# Swapping side chains in a nanobody against polyhydroxyalkanoic acid synthase

The surface this nanobody covers is mostly helical and hydrophobic: a cluster of methionines and a phenylalanine, accompanied by a few charged side chains. It belongs to a polyhydroxyalkanoic acid synthase from Burkholderiales, and the sequence used may be a single domain of the enzyme.

Target sequence: MSDVKFSQAHTLGLEKARELAKQWAEDSAKKMGLECKHTEGADQDTITFERMGVNGLMTVTGTSFDLDVKLGMMMKAFKPMIESEIAKNLGRIIDKASGKA

Starting nanobody: QVKLQESGGGLVQPGESLTLSCAVSVRISIFYPMGWYRQAPGKQREMVASITRDGDTDYLDSVKGRFTVSRDNTKNTVKLQMNSLKPEDTAIYYCNAMSMRGMYLYDYWGQGTQVTVSS

Computed backbone of the complex, before any changes:
Amino acid sequence: MSDVKFSQAHTLGLEKARELAKQWAEDSAKKMGLECKHTEGADQDTITFERMGVNGLMTVTGTSFDLDVKLGMMMKAFKPMIESEIAKNLGRIIDKASGKA
Amino acid sequence: QVKLQESGGGLVQPGESLTLSCAVSVRISIFYPMGWYRQAPGKQREMVASITRDGDTDYLDSVKGRFTVSRDNTKNTVKLQMNSLKPEDTAIYYCNAMSMRGMYLYDYWGQGTQVTVSS
Repeated sequence: MSDVKFSQAHTLGLEKARELAKQWAEDSAKKMGLECKHTEGADQDTITFERMGVNGLMTVTGTSFDLDVKLGMMMKAFKPMIESEIAKNLGRIIDKASGKA
Repeated sequence: QVKLQESGGGLVQPGESLTLSCAVSVRISIFYPMGWYRQAPGKQREMVASITRDGDTDYLDSVKGRFTVSRDNTKNTVKLQMNSLKPEDTAIYYCNAMSMRGMYLYDYWGQGTQVTVSS
């Protein structure tokens, strides 16, 4: 069961969405001390995020971003802050790239 | 600089009790969760008990009912009361504190204190 979910549609196409996801994932991994693995596919990409107490999976397609995060016992204390930062930061980046700034 | 220092470890017989204490060099109200991890030789470090700033606690299943974590914001300490100790509780016990600012996550760890329960 996910502790944090984020989902947002877009019209960027896979190549552009991949670039945004990579940048966001690298920045987030640095901030949170996560190890991150990006797997590119023909129709979608996946990015996994891992550290003690955090396991995340982002799925990126030509039309959507989907992020699921599972939090360990101590990390659940930060759930509201993590939810807020994902919605604010990732959503803004997607909107800006879509010309909605 | 934030420093965490554990004390109270030692060698005990099965069924005996120990109280671990973690002294923190700054006011602990800045940390949301604090807690205790342990690591036995050749094993992965595992979370044993946690306590939030609001006093909510959680425990590893194998220690529930035997261990109690508490925090004292006025003395800047976190304690782990360990009752009914068993040989499988033998490990180095580490104090941990976490804080977050923005998306930046900060972990702080003590040096550890050895608890040995004779077999």

All structures and binding effects described here are computed, and none is measured. Residues are numbered sequentially along each chain, without an antibody numbering scheme. Every swap is in the nanobody, and each variant is built on and compared with the reference, the best design so far.

## S99L/D107Q

The CDR3 pair S99L/D107Q is predicted to be harmful. In the reference, Ser99 only grazes target Phe78, while Asp107 forms a salt bridge with target Arg51. Neutral glutamine cannot keep that charge pairing, a plausible cost, but the variant has no reliable modelled complex and the swaps cannot be judged separately.

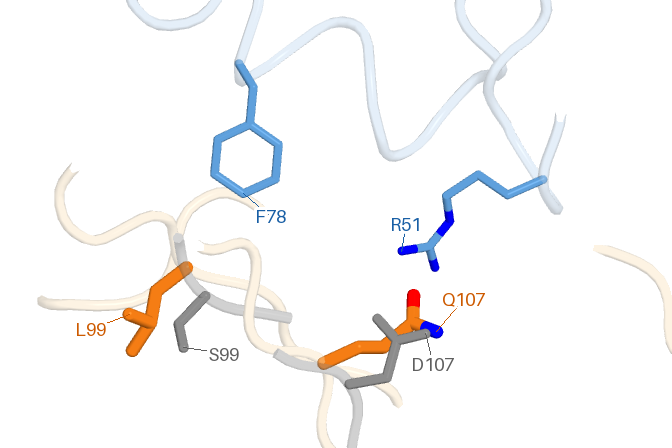
S99L and D107Q beside target Arg51 and Phe78, with old side chains gray, new ones orange and target residues blue. Only one of the repeated predictions is pictured each time, with dashes for its possible hydrogen bonds; some don't hold up in repeat predictions, and the text doesn't count them.

## L105T

With L105T in CDR3, predicted binding is weaker. Leu105 makes a backbone-to-backbone hydrogen bond with target Lys31 and rests against the target's Met32, Arg51, Met75 and Phe78. Threonine's placement is uncertain, but a shorter, more polar side chain probably fills this largely greasy site poorly.

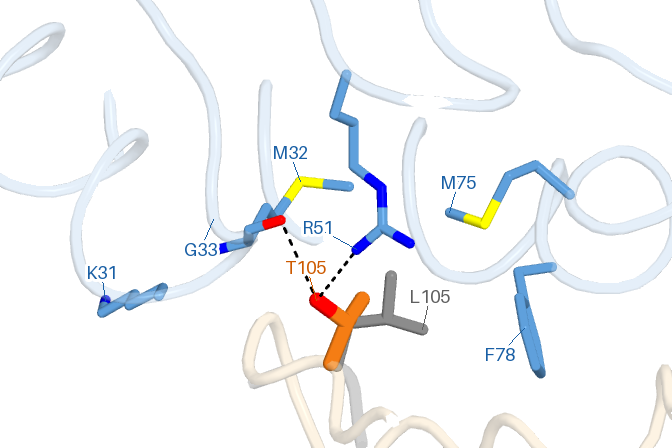
L105T among target Lys31, Met32, Arg51, Met75 and Phe78.

## M100Q

M100Q, also in CDR3, is predicted to be harmless but brings no gain, so it is not kept. Met100 touches the target's Met32, Phe78, Met81 and Ile82, of which glutamine retains only Met81. Contacts elsewhere both disappear and appear; new ones, such as nanobody Arg45 with target Met52 and nanobody Asn96 with target Met74, may offset the losses.

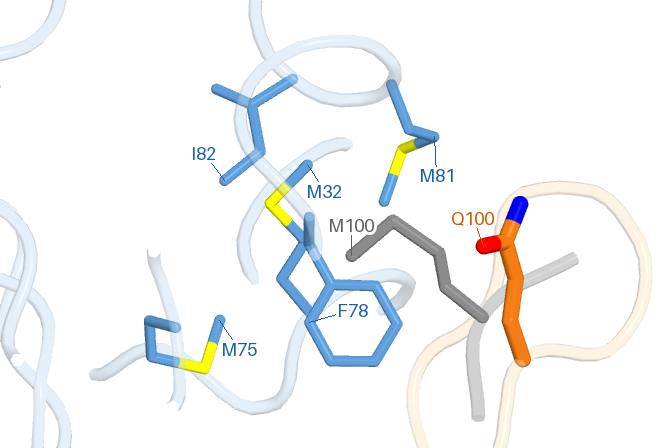
M100Q with target Met32, Met75, Phe78, Met81 and Ile82.

## D107T

The single swap D107T ranks lower. Threonine lacks the charge that pairs Asp107 with target Arg51. Although the variant cannot be placed with confidence, the result isolates this position and suggests that its acid matters.

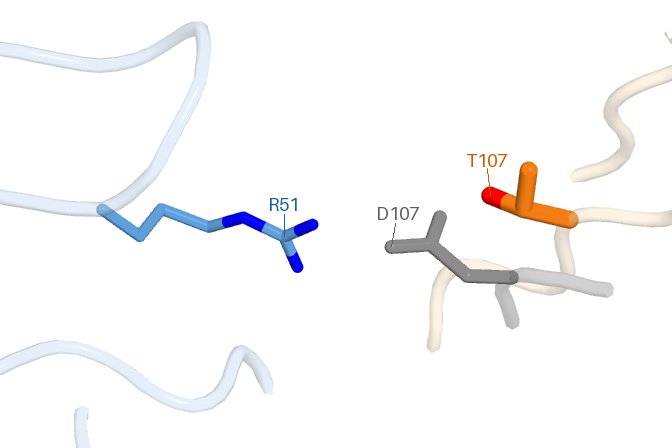
D107T beside target Arg51.

## D58G

D58G in CDR2 leaves predicted affinity about the same and is not carried forward. Asp58 lies against target Met73, which glycine hardly reaches, so that contact appears to contribute little.

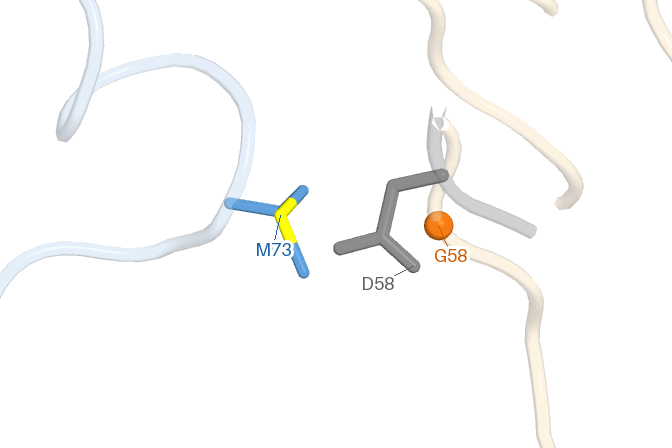
D58G beside target Met73.

## S50N/D107L

Predicted binding is far weaker for S50N/D107L. In the reference, Ser50 of CDR2 meets target Met74 and Asp107 pairs with target Arg51. Leucine removes the charge, and asparagine may crowd the methionine, but no dependable structure or single swap shows how the cost divides.

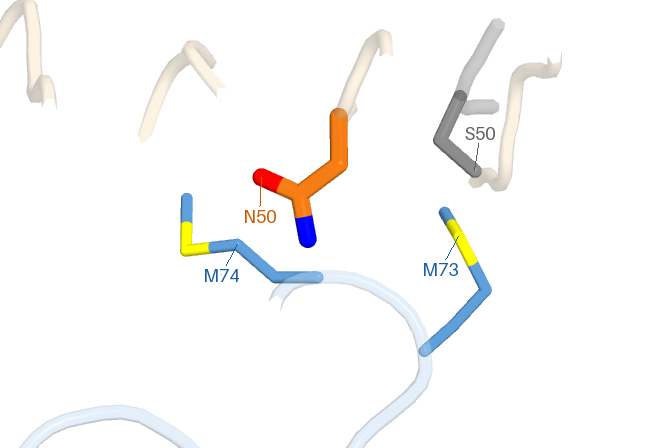
S50N near target Met73 and Met74.

## Y104E

The CDR3 swap Y104E is predicted to diminish binding. Tyr104 leans on target Lys31, so glutamate might seem a natural partner for that lysine. Yet opposite charges gain little unless geometry repays the cost of shedding water. The variant's binding arrangement is unresolved, leaving the cause open.

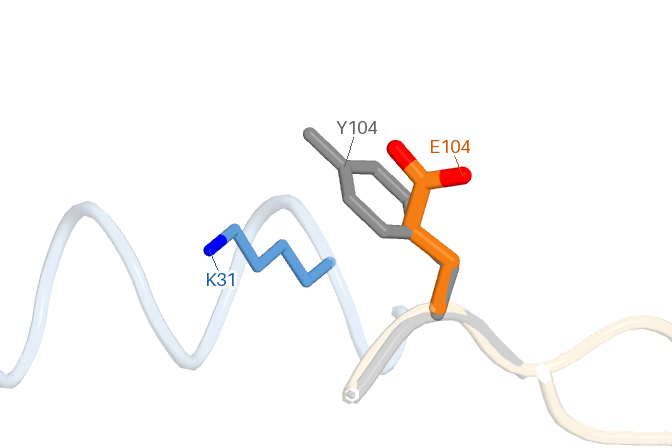
Y104E beside target Lys31.

## P33L

P33L in CDR1 ranks far lower. The compact ring of Pro33 fits against the target's Met74, Ala77 and Phe78. No trustworthy pose emerges for leucine; since it is also hydrophobic, its greater bulk is a likely problem.

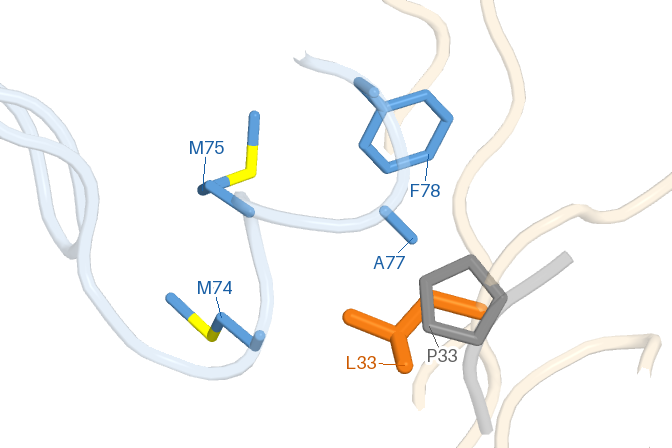
P33L with target Met74, Met75, Ala77 and Phe78.

## P33A/D58N

Predicted affinity is lower with P33A/D58N, and the starting design remains the reference. Alanine trims the side chain facing target Met74, Ala77 and Phe78, while asparagine removes a charge beside target Met73. The new contacts are uncertain, and neither swap can be blamed alone.

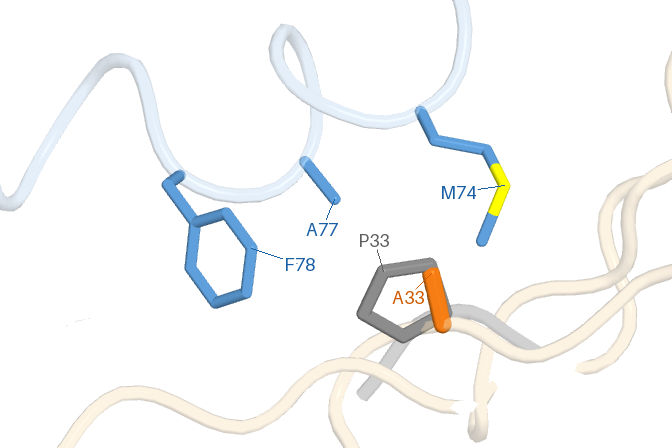
P33A, laid onto the earlier design's pose, near target Met74, Ala77 and Phe78.

## Y32G/P33A

The CDR1 pair Y32G/P33A is predicted to boost binding and becomes the reference. Tyr32 lies against target Ala77 and Phe78, which glycine only skims. Ala33 keeps proline's contacts with target Met74 and Phe78 but loses Ala77. Elsewhere, nanobody Arg45 gains target Met52 and nanobody Ser50 gains target Met73, while nanobody Leu105 leaves Phe78.

A slimmer, more flexible CDR1 may let the nanobody settle differently on the helical surface. Because P33A fares poorly alongside D58N and Y32G is untested alone, the credit belongs to the pair.

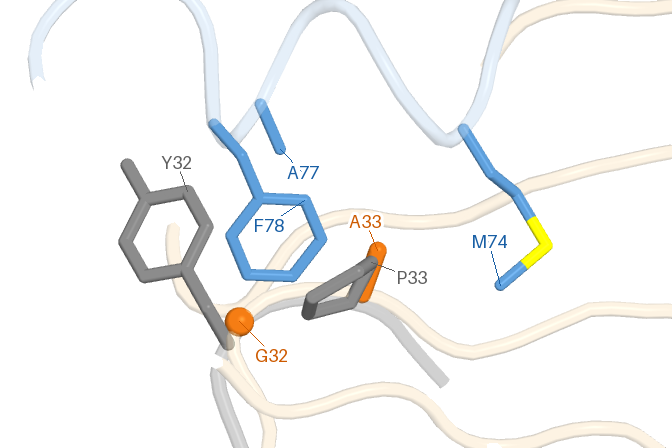
Y32G and P33A facing target Met74, Ala77 and Phe78.

## Y104S

Y104S ranks level with the new reference and is not kept. Serine gives up most of tyrosine's contact with target Lys31. The ring thus seems dispensable here, hinting that the earlier Y104E penalty comes from introducing glutamate, although the backgrounds differ.

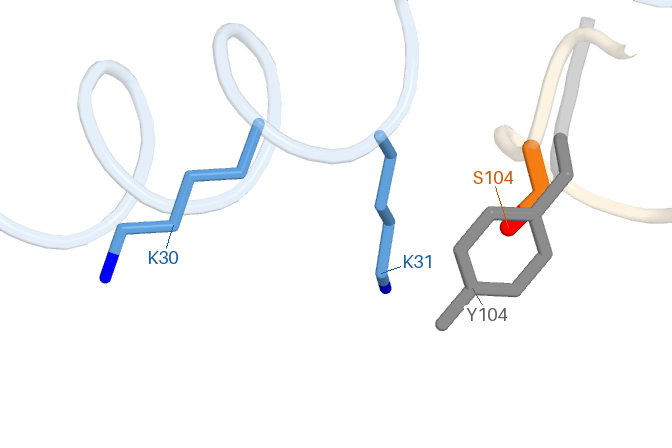
Y104S near target Lys30 and Lys31.

## D107E

D107E is predicted to be helpful and joins the reference. Glutamate preserves the salt bridge with target Arg51, while the nanobody's framework residues Arg45 and Trp109 lose contact with target Met52. The extra methylene may let the charges meet at a more comfortable geometry, though the contacts alone do not explain the gain.

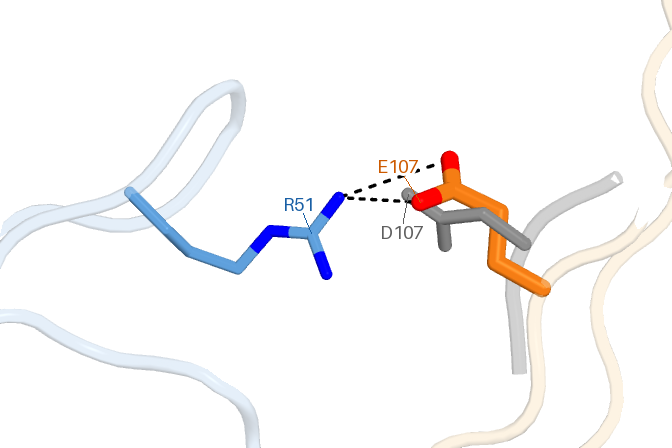
D107E beside target Arg51.

## M98W

With M98W in CDR3, predicted affinity is much lower. Tryptophan keeps methionine's contacts with the target's Met74, Met75 and Phe78 and adds Arg51, but nanobody Tyr37 loses target Met52 and Met74. The rigid ring may prop the surfaces apart, so that a local gain costs the fit nearby.

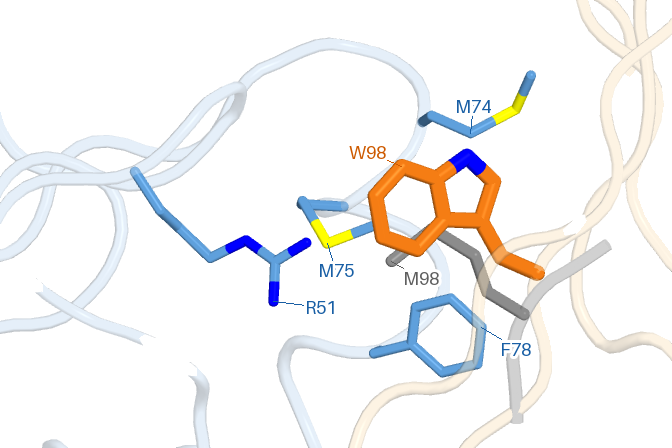
M98W among target Arg51, Met74, Met75 and Phe78.

## G35Q

G35Q in CDR1 is predicted to be very harmful. Gly35 makes only marginal contact with target Met74, but that need not mean there is room to grow. Glutamine probably brings polar bulk into a tight spot, though no reliable pose confirms this.

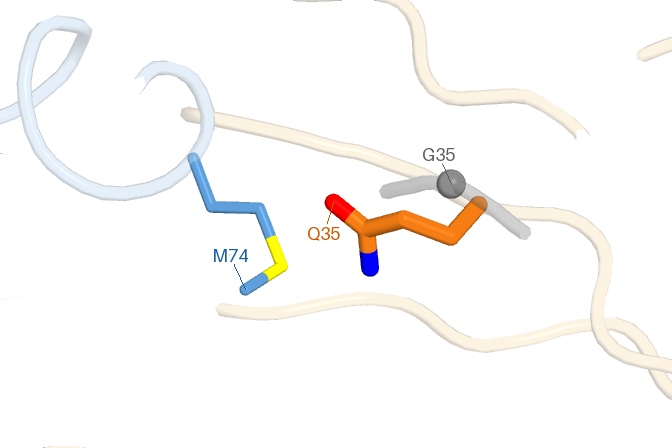
G35Q near target Met74.

## N96S

Predicted binding is essentially unchanged by N96S in CDR3, so asparagine stays. In the current reference Asn96 touches target Met74, and the shorter serine nearly loses that contact at no evident cost.

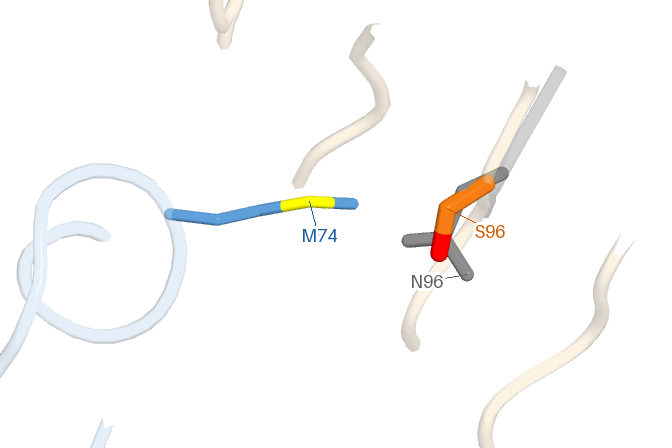
N96S beside target Met74.

## S99R

S99R is predicted to be harmless, and the reference stands. Like serine, arginine merely brushes target Phe78, suggesting that its extra length points away from the interface. Nanobody Met103 loses contact with target Met32 without apparent penalty.

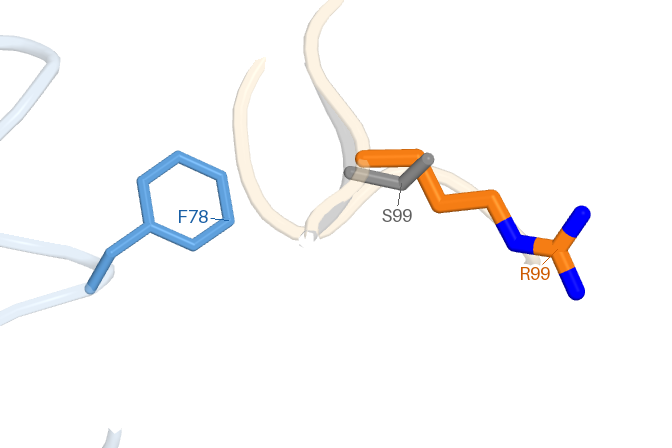
S99R near target Phe78.

## S50Y/Y104E

The S50Y/Y104E variant ranks lower. Tyr50 touches target Met73 and Met74 just as serine does, and Glu104 lies against target Lys31 as tyrosine does, with no salt bridge. These contacts do not explain the drop. Y104E is suspect from its earlier result, but S50Y may contribute.

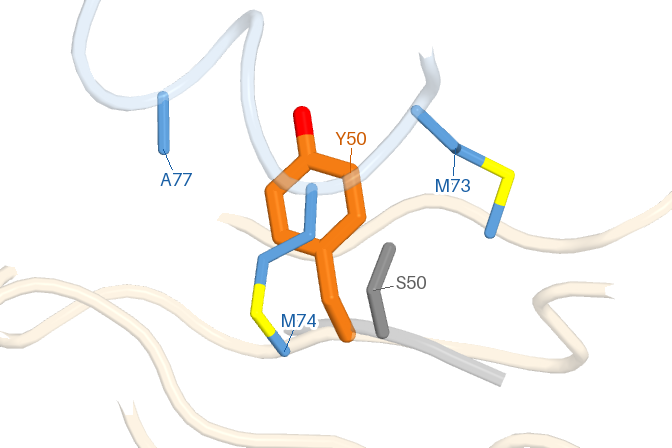
S50Y with target Met73, Met74 and Ala77.

## M103G

Predicted binding is stronger with the CDR3 swap M103G, which is kept. Met103 reaches the target's Lys31, Met32 and Glu85, all of which glycine scarcely touches. Nanobody Arg45 and Trp109 regain target Met52, while nanobody Tyr37 loses target Met74. Glycine may relax the loop and let the framework sit closer, outweighing the lost packing.

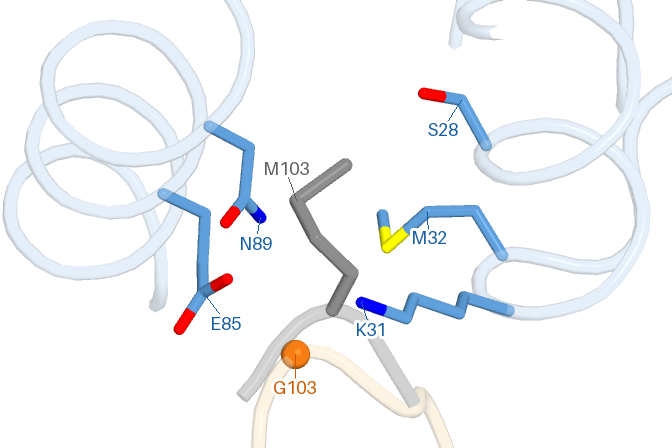
M103G near target Ser28, Lys31, Met32, Glu85 and Asn89.

## The design carrying Y32G/P33A/M103G/D107E

The best design overall combines Y32G/P33A/M103G/D107E. It ranks far higher than the start, and its interface is predicted with confidence.

Final nanobody: QVKLQESGGGLVQPGESLTLSCAVSVRISIFGAMGWYRQAPGKQREMVASITRDGDTDYLDSVKGRFTVSRDNTKNTVKLQMNSLKPEDTAIYYCNAMSMRGGYLYEYWGQGTQVTVSS

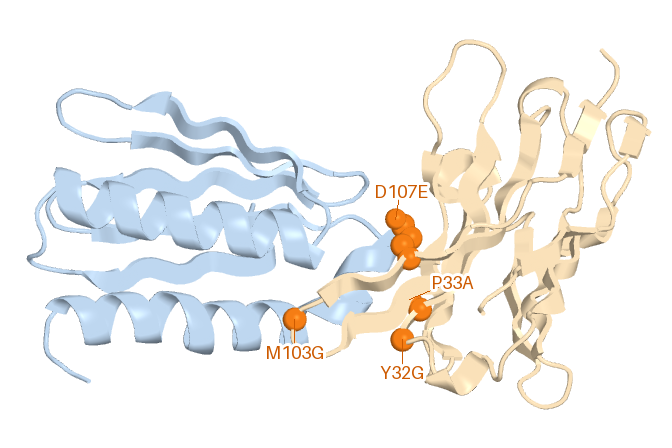
The final complex, with the target pale blue, the nanobody pale orange and the side chains changed by Y32G/P33A/M103G/D107E as orange spheres.

## What this target wants from a binder

The predictions favor nonaromatic, hydrophobic side chains over the target's methionine-rich patch. Nanobody Met98 covers target Met74, Met75 and Phe78, while nanobody Leu105 meets target Met32, Arg51 and Met75 and hydrogen-bonds to the Lys31 backbone. Nanobody Met100 extends this cover but tolerates glutamine. The framework contributes too, with Tyr37, Arg45 and Trp109 against target Met52, and Met47 against target Met73 and Met74.

Opposite target Arg51, the predictions favor an acid at nanobody position 107, with glutamate ahead of aspartate. They also favor small residues in the binder's loops: Gly32 and Ala33 together, and Gly103. Positions 58, 96, 99 and 104 each accept at least one swap with little predicted effect.

The changes to avoid are bulkier residues at nanobody positions 33, 35 and 98, threonine at 105, glutamate at 104 and loss of the charge at 107. On this surface, overall fit appears to matter more to predicted binding than how much any one side chain touches.